# A minibinder against a helix of L-2,4-diaminobutyric acid acetyltransferase

A methionine flanked by arginines and a lysine marked this site on L-2,4-diaminobutyric acid acetyltransferase from Amycolatopsis: a greasy spot on a positively charged helix. Facing it was a 94-residue minibinder. All structures here were computed, and every outcome reflects a model's assessment of the interface, not a measurement.

Target sequence: MSITTHGPEPRALPGIRLRRPTIADAVAIHQLVVRSPPLDVNSVYAYLLWCRDFAATSVVAVRGNRLAGFVTGYRPPRDPATYFAWQSAVDPALTRPGLAFAMMTEVADRARRTGARFFETTVNPGNRAVVMLVRKLARHYGGAPEVSTLFESADLGGDHEPEVRYRFPLPAPGIEIDGTG

Starting binder: MVDMEIRVSGTSRAVLAIMNALFDILDPIVDVLRERGDEDASYDMDLEGPETSDEDALISAIARVRISREKADELEAMTRSLGRRYGADVTITR

This is the structural model for those sequences.
């Protein structure tokens, strides 16, 4: 048994709790997506299914009973060694510095504890803040992202920026995360 | 080995462009230094200011860097050049 890990990275933020979503979160997630262009808006039904079926690989950040942020993600059946982060957002009115990073490390750490060895996500190239976040995540886990176009604009119907894949390795559980810096 | 702090301030567009360029510059520097035995070579980066999609909003970012002295001299020159190219304020402390 080890006493809590007080690592060099910030984690739980005052007044904000990270937990798995439940179906009760689906409407709030949908509403946050609507308020977070340029995220693709899916039906409330899609978020209900996500909260039911992919809770273990997803996270919500709550401040009291209000949704401050979320990450939806999963282990692709064709490549279960990979964790794929699908959508994420923070509510600017409720967020605190480091919340996005805290949510991403939460799902990445759960994934690596259950056998994932890669983290993967897609980013629209114009979203430079998310590019920086993903690069910071990759460095946190000791690597750098491999970058490639996953879906071209044409694959997405022609009115959508391309989806650029960022992929980096995740160390096995119990391997030291680089804390210098 | 020296510790170096780079602060970049300006529009979100400019700051994020510079910070992403610094990842491209720093990754190979740190990797080469670590491969030759300087295992404490490292860097980390943070944004300071509100999360926003407004590219004209004023923000700051910071990079904290530990690399060899000669690479720090090169990095400083490159970073000041990036500041001029993108129109952002660059402050460097050692």
């Amino acid at each position: 048994m080890s006493i809590t890990t007080h690592g060099p990275e910030p984690r739980a933020l005052p007044g904000i709790r990270l937990r798995r979503p439940t179906i009760a979160d689906a409407v709030a997630i949908h509403q946050l997506v609507v308020r977070s262009p340029p995220l693709d808006v899916n039906s409330v039904y899609a978020y209900l299914l996500w909260c039911r079926d992919f809770a273990a690989t997803s996270v919500v950040a709550v401040r009291g009973n209000r949704l401050a942020g979320f990450v939806t993600g999963y282990r692709p059946p064709r490549d279960p060694a990979t964790y794929f982060a699908w959508q994420s957002a923070v509510d600017p009115a409720l967020t605190r510095p480091g919340l996005a990073f805290a949510m991403m490390t939460e799902v990445a750490d759960r994934a690596r504890r259950t056998g994932a060895r890669f983290f993967e996500t897609t980013v629209n190239p114009g979203n430079r803040a998310v590019v920086m976040l993903v690069r910071k995540l990759a460095r946190h886990y000791g690597g750098a992202p491999e970058v490639s176009t996953l879906f071209e604009s044409a694959d997405l119907g022609g009115d959508h920026e391309p989806e650029v894949r960022y992929r980096f390795p995740l160390p096995a559980p119990g391997i030291e995360i680089d804390g210098t810096g | 080995m020296v510790d170096m702090e780079i602060r970049v301030s300006g529009t979100s567009r400019a700051v994020l462009a510079i910070m992403n360029a610094l990842f491209d510059i720093l990754d190979p520097i740190v990797d080469v230094l670590r491969e030759r035995g300087d295992e404490d070579a490292s860097y980390d980066m943070d944004l300071e200011g509100p999360e926003t999609s407004d590219e004209d909003a004023l923000i700051s970012a910071i990079a904290r860097v530990r690399i060899s002295r000669e690479k720090a001299d090169e990095l400083e020159a490159m970073t000041r050049s990036l500041g001029r190219r993108y129109g952002a304020d660059v402050t460097i402390t050692r």

That methionine, target M132, lay against binder M19 and F23 from helix 1 and L47 from strand 2. Around it, the binder's acids formed salt bridges: D24 with target R135, D27 with R139, and both D44 and D46 with K136.

## Helix 1 and strand 2 around the methionine

It would seem from the prediction that F23V/E55Q left affinity far below that of the starting design. Binder F23 had rested on target M132, R135 and K136, while loop residue E55 only grazed target G126 and R128. Valine probably could not fill the ring's space, but the variant had no reliable pose, and the two effects could not be separated.

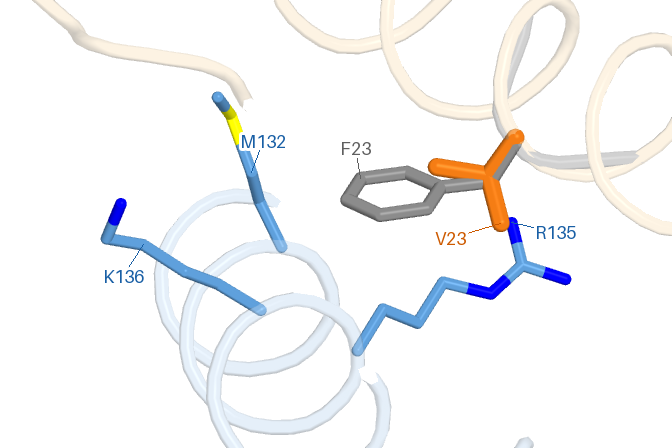
F23V overlaid on the earlier pose, with the old side chain gray, the new one orange, and target M132, R135 and K136 blue. The close-ups each come from a single predicted structure, whose polar contacts are dashed; only those that persist from model to model count as bonds in the text.

Per the model, L16R/R36K probably lowered affinity a great deal. Both sat on binder helix 1, where L16 had leaned on target R128 and A129 and R36 had no lasting contact. The model could not place the variant with confidence; repulsion between the new arginine and target R128 was one plausible cause.

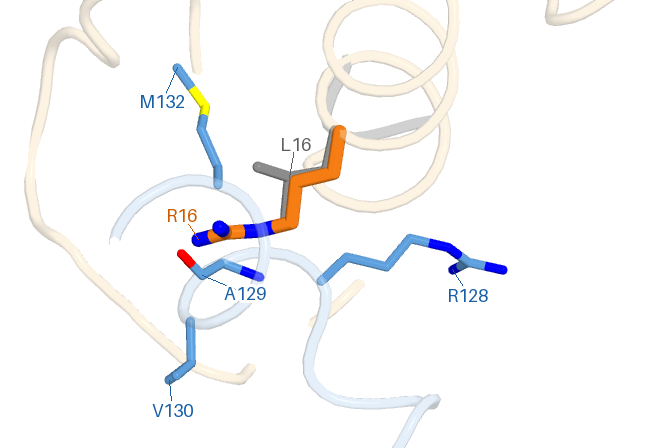
L16R overlaid on the earlier pose, beside target R128, A129, V130 and M132.

Predicted affinity for R13Q/L47V was compromised. Binder R13 had merely brushed target R128, whereas L47 reached from strand 2 onto M132. No dependable pose emerged, but I suspect the shorter valine covered the methionine less well.

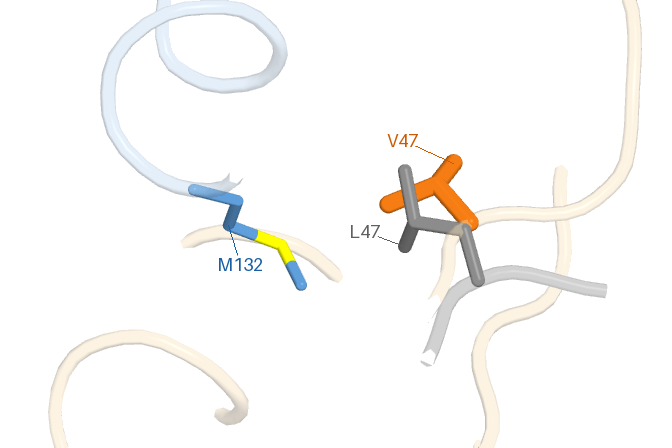
L47V beside target M132.

With F23W/D44W on the binder, predicted binding was far down against the running best. Tryptophan may have been too bulky for F23's place beside target M132, and it could not reproduce D44's salt bridge to target K136. Either might explain why the model found no convincing arrangement.

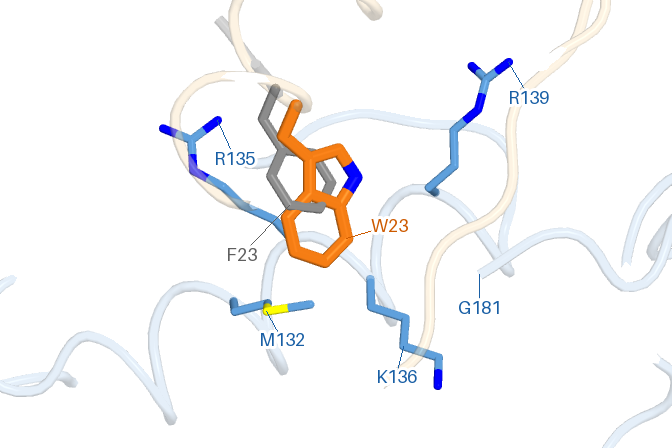
F23W with target M132, R135, K136 and R139.

D27K/Y43F appeared to leave modelled affinity lower. Both binder residues had met target R139, D27 through a salt bridge and Y43 through packing. Reversing a charge beside an arginine looked more disruptive than removing a hydroxyl, though the pose was too uncertain to confirm that.

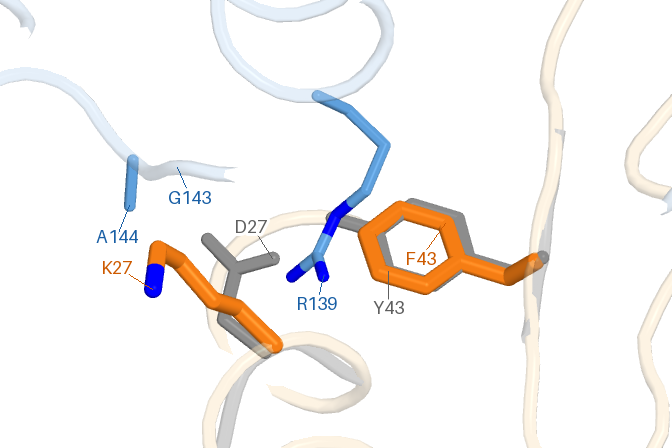
D27K and Y43F overlaid on the earlier pose, near target R139, G143 and A144.

According to the model, L16E/F23Y probably cut affinity sharply. It made two packing residues on binder helix 1 more polar, putting a carboxylate where leucine had met target R128 and A129, and a hydroxyl on the ring beside M132. Burying polar groups without partners is costly, which may have mattered, but there was no trustworthy pose to check.

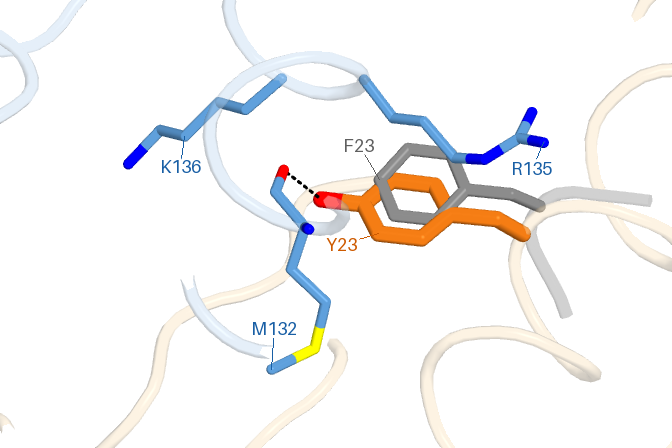
F23Y with target M132, R135 and K136.

## Along helix 1 and into the loop

For R13W/R34T, predicted affinity was essentially unaltered, and the starting design remained the running best. Binder position 13 skimmed target R128 with either side chain. At the far end of the helix, T34 lost the salt bridge that R34 had made with target D178, and the pose shifted. That bridge therefore looked dispensable.

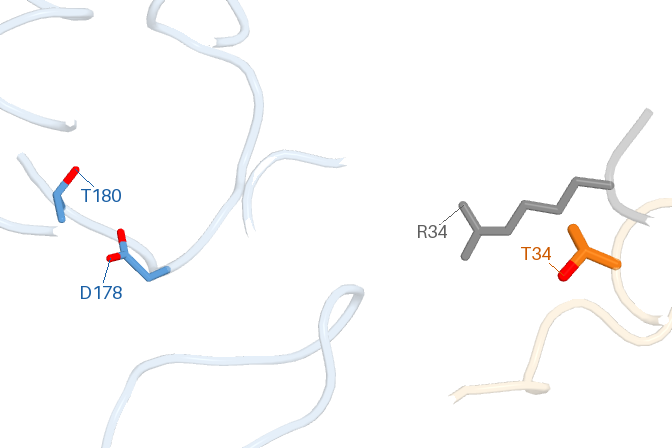
R34T near target D178 and T180.

M19I/R34A brought predicted binding down relative to the running best. Binder M19 had lain against target M132, and alanine again removed the charge facing target D178. Since that bridge had just seemed expendable, the stiffer, branched isoleucine was the likelier cause, although the variant could not be placed reliably.

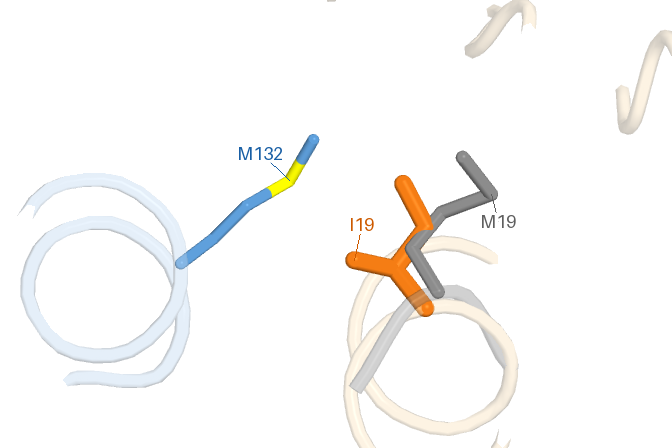
M19I overlaid on the earlier pose, beside target M132.

It would seem that L16E/S42N left computed affinity lower. Binder S42, on strand 2, had hardly reached target T180, while L16 had packed against R128 and A129. The new pose was unresolved. Both variants carrying L16E had now lost ground, suggesting that a nearby arginine did not make an acid a good substitute for nonpolar packing.

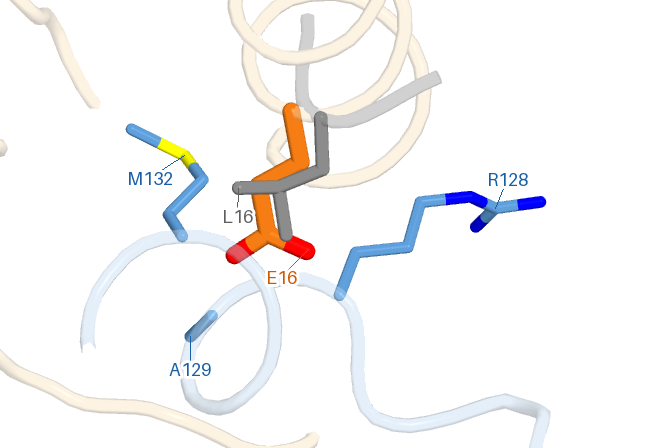
L16E with target R128, A129 and M132.

Per the model, A17D/E51M probably boosted affinity, and it became the running best. Binder A17 had only grazed target R128; D17 packed against it and formed a salt bridge. In the binder loop, E51 had rested on target V90, whereas M51 settled onto A129, V130 and L133, a nonpolar patch suited to its flexible, greasy chain. Binder L16 also gained contact with target M132. Either mutation, or both, could have supplied the gain.

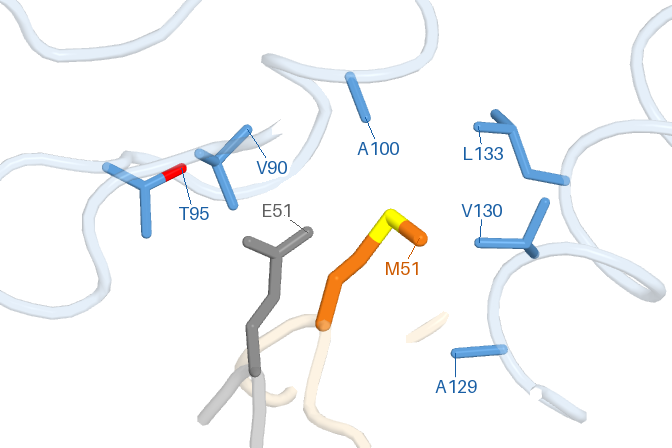
E51M with target V90, A129, V130 and L133.

## The charged rim

Predicted affinity for D17W/D46F was severely compromised. The variant removed two binder acids, D17 facing target R128 and D46 facing target K136, and no credible pose remained. Aromatic rings can pair with cations, but here they apparently could not stand in for the two salt bridges.

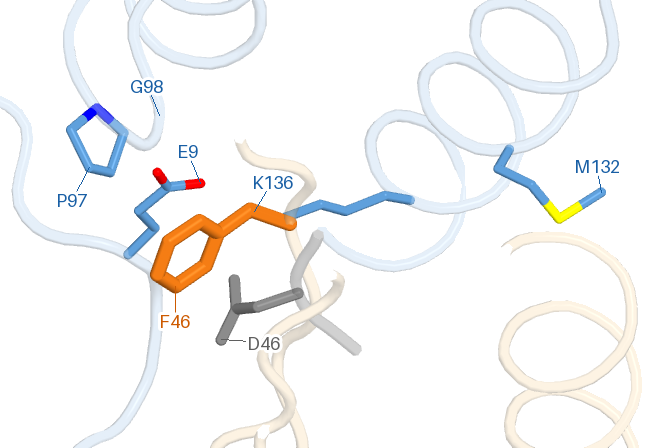
D46F with target P97, G98, M132 and K136.

With D44E/E55R, modelled binding fell below the running best. Binder E44 kept its charge but lost the bridge to target K136 and just brushed T180, so side-chain length may have mattered. Binder E55 had bridged to target R128 in the running best, while R55 found no stable partner. Packing of binder L16 on target M132, and of D17 on R128, also disappeared.

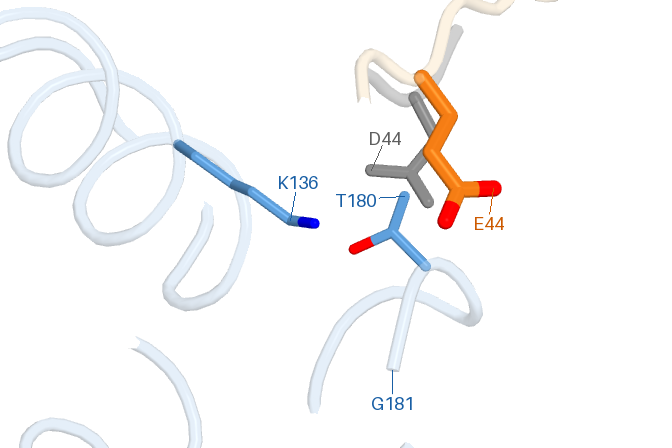
D44E near target K136, T180 and G181.

N20E/D24N seemed to leave predicted affinity lower. Binder N20 had packed against target M132 and made hydrogen bonds, involving backbone atoms, with R128 and R135. E20 instead formed a salt bridge to target R128, while neutral N24 lost the bridge to R135.

The pose shifted: binder D46 picked up target P97 and G98, and L47 picked up A129, but D17 stopped packing on R128, as did F23 on R135 and K136. The new contacts apparently did not repay the losses.

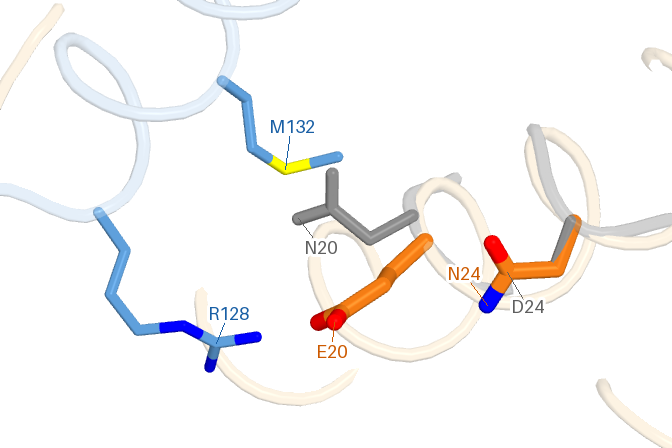
N20E and D24N near target R128 and M132, with the old binder overlaid on the new pose.

## The ends of the target helix

The model indicated that L16Y/G49T probably raised affinity, and both mutations were carried forward. Binder Y16 kept leucine's partners, target R128, A129 and M132, while loop residue T49 lightly touched target P97 where glycine had made no lasting contact. The ring may have covered the same surface more fully, or threonine may have stiffened the loop; the contacts alone did not explain the gain.

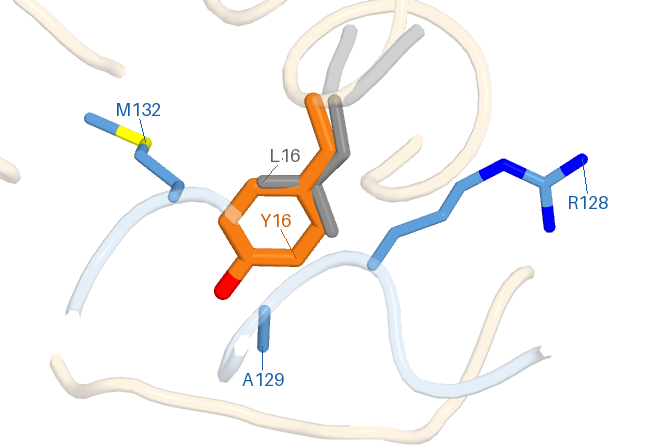
L16Y with target R128, A129 and M132.

Expected affinity for E5D/D27A was about unchanged, so the running best stood. Binder position 5, on strand 1, had no persistent target contact either way. A27 gave up the salt bridge to target R139 at little apparent cost. The earlier D27K/Y43F loss may thus have come from the added positive charge or the altered ring, more than from the missing bridge.

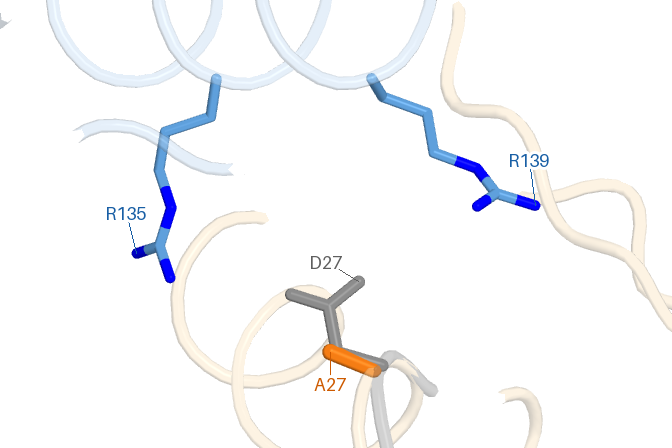
D27A near target R135 and R139.

S53Q/I62V on the binder put predicted binding above the running best, and the pair was kept. Loop residue S53 had lacked a stable partner, but the longer glutamine reached target N127 with a hydrogen bond. Binder position 62, on strand 3, made no regular target contact before or after. The new bond was the visible explanation, though an effect of V62 on the fold could not be excluded.

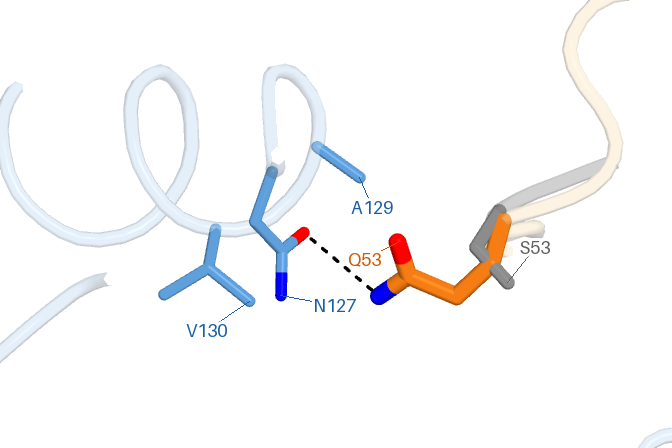
S53Q with target N127, A129 and V130.

## The interface as a whole

The best design carried L16Y/A17D/G49T/E51M/S53Q/I62V. Its interface was modelled with confidence, and its predicted binding was far better than the starting design's.

Final binder: MVDMEIRVSGTSRAVYDIMNALFDILDPIVDVLRERGDEDASYDMDLETPMTQDEDALISAVARVRISREKADELEAMTRSLGRRYGADVTITR

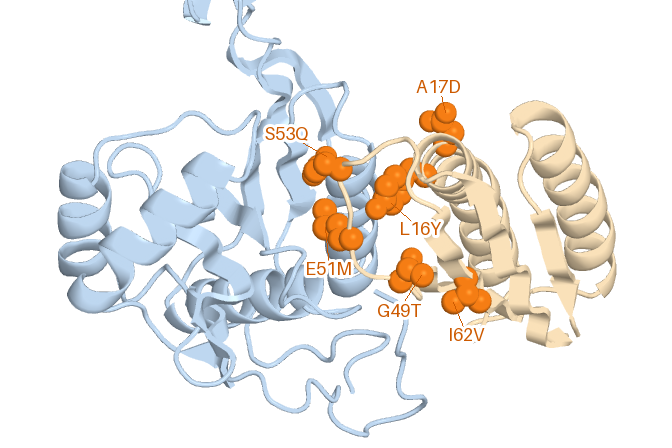
The final complex, with the target pale blue, the binder pale orange, and side chains that differ from the start as orange spheres.

The predictions favored nonpolar cover for target M132 from binder Y16, M19, F23 and L47, with N20 alongside and a backbone hydrogen bond linking M45 to target K136. Around that center they favored binder acids facing target bases: D17 and E55 at R128, D24 at R135, and D44 and D46 at K136. In the binder loop, they favored a hydrophobic M51 against target A129, V130 and L133, and a polar Q53 long enough to reach N127.

The salt bridges from binder positions 27 and 34 appeared optional. The predictions disfavored variants that resized F23 or made it more polar, charged position 16, put beta-branched residues at 19 or 47, or disturbed the acids facing target R128, R135 and K136. Because every variant carried a pair of mutations, each of these single-position preferences remains an inference.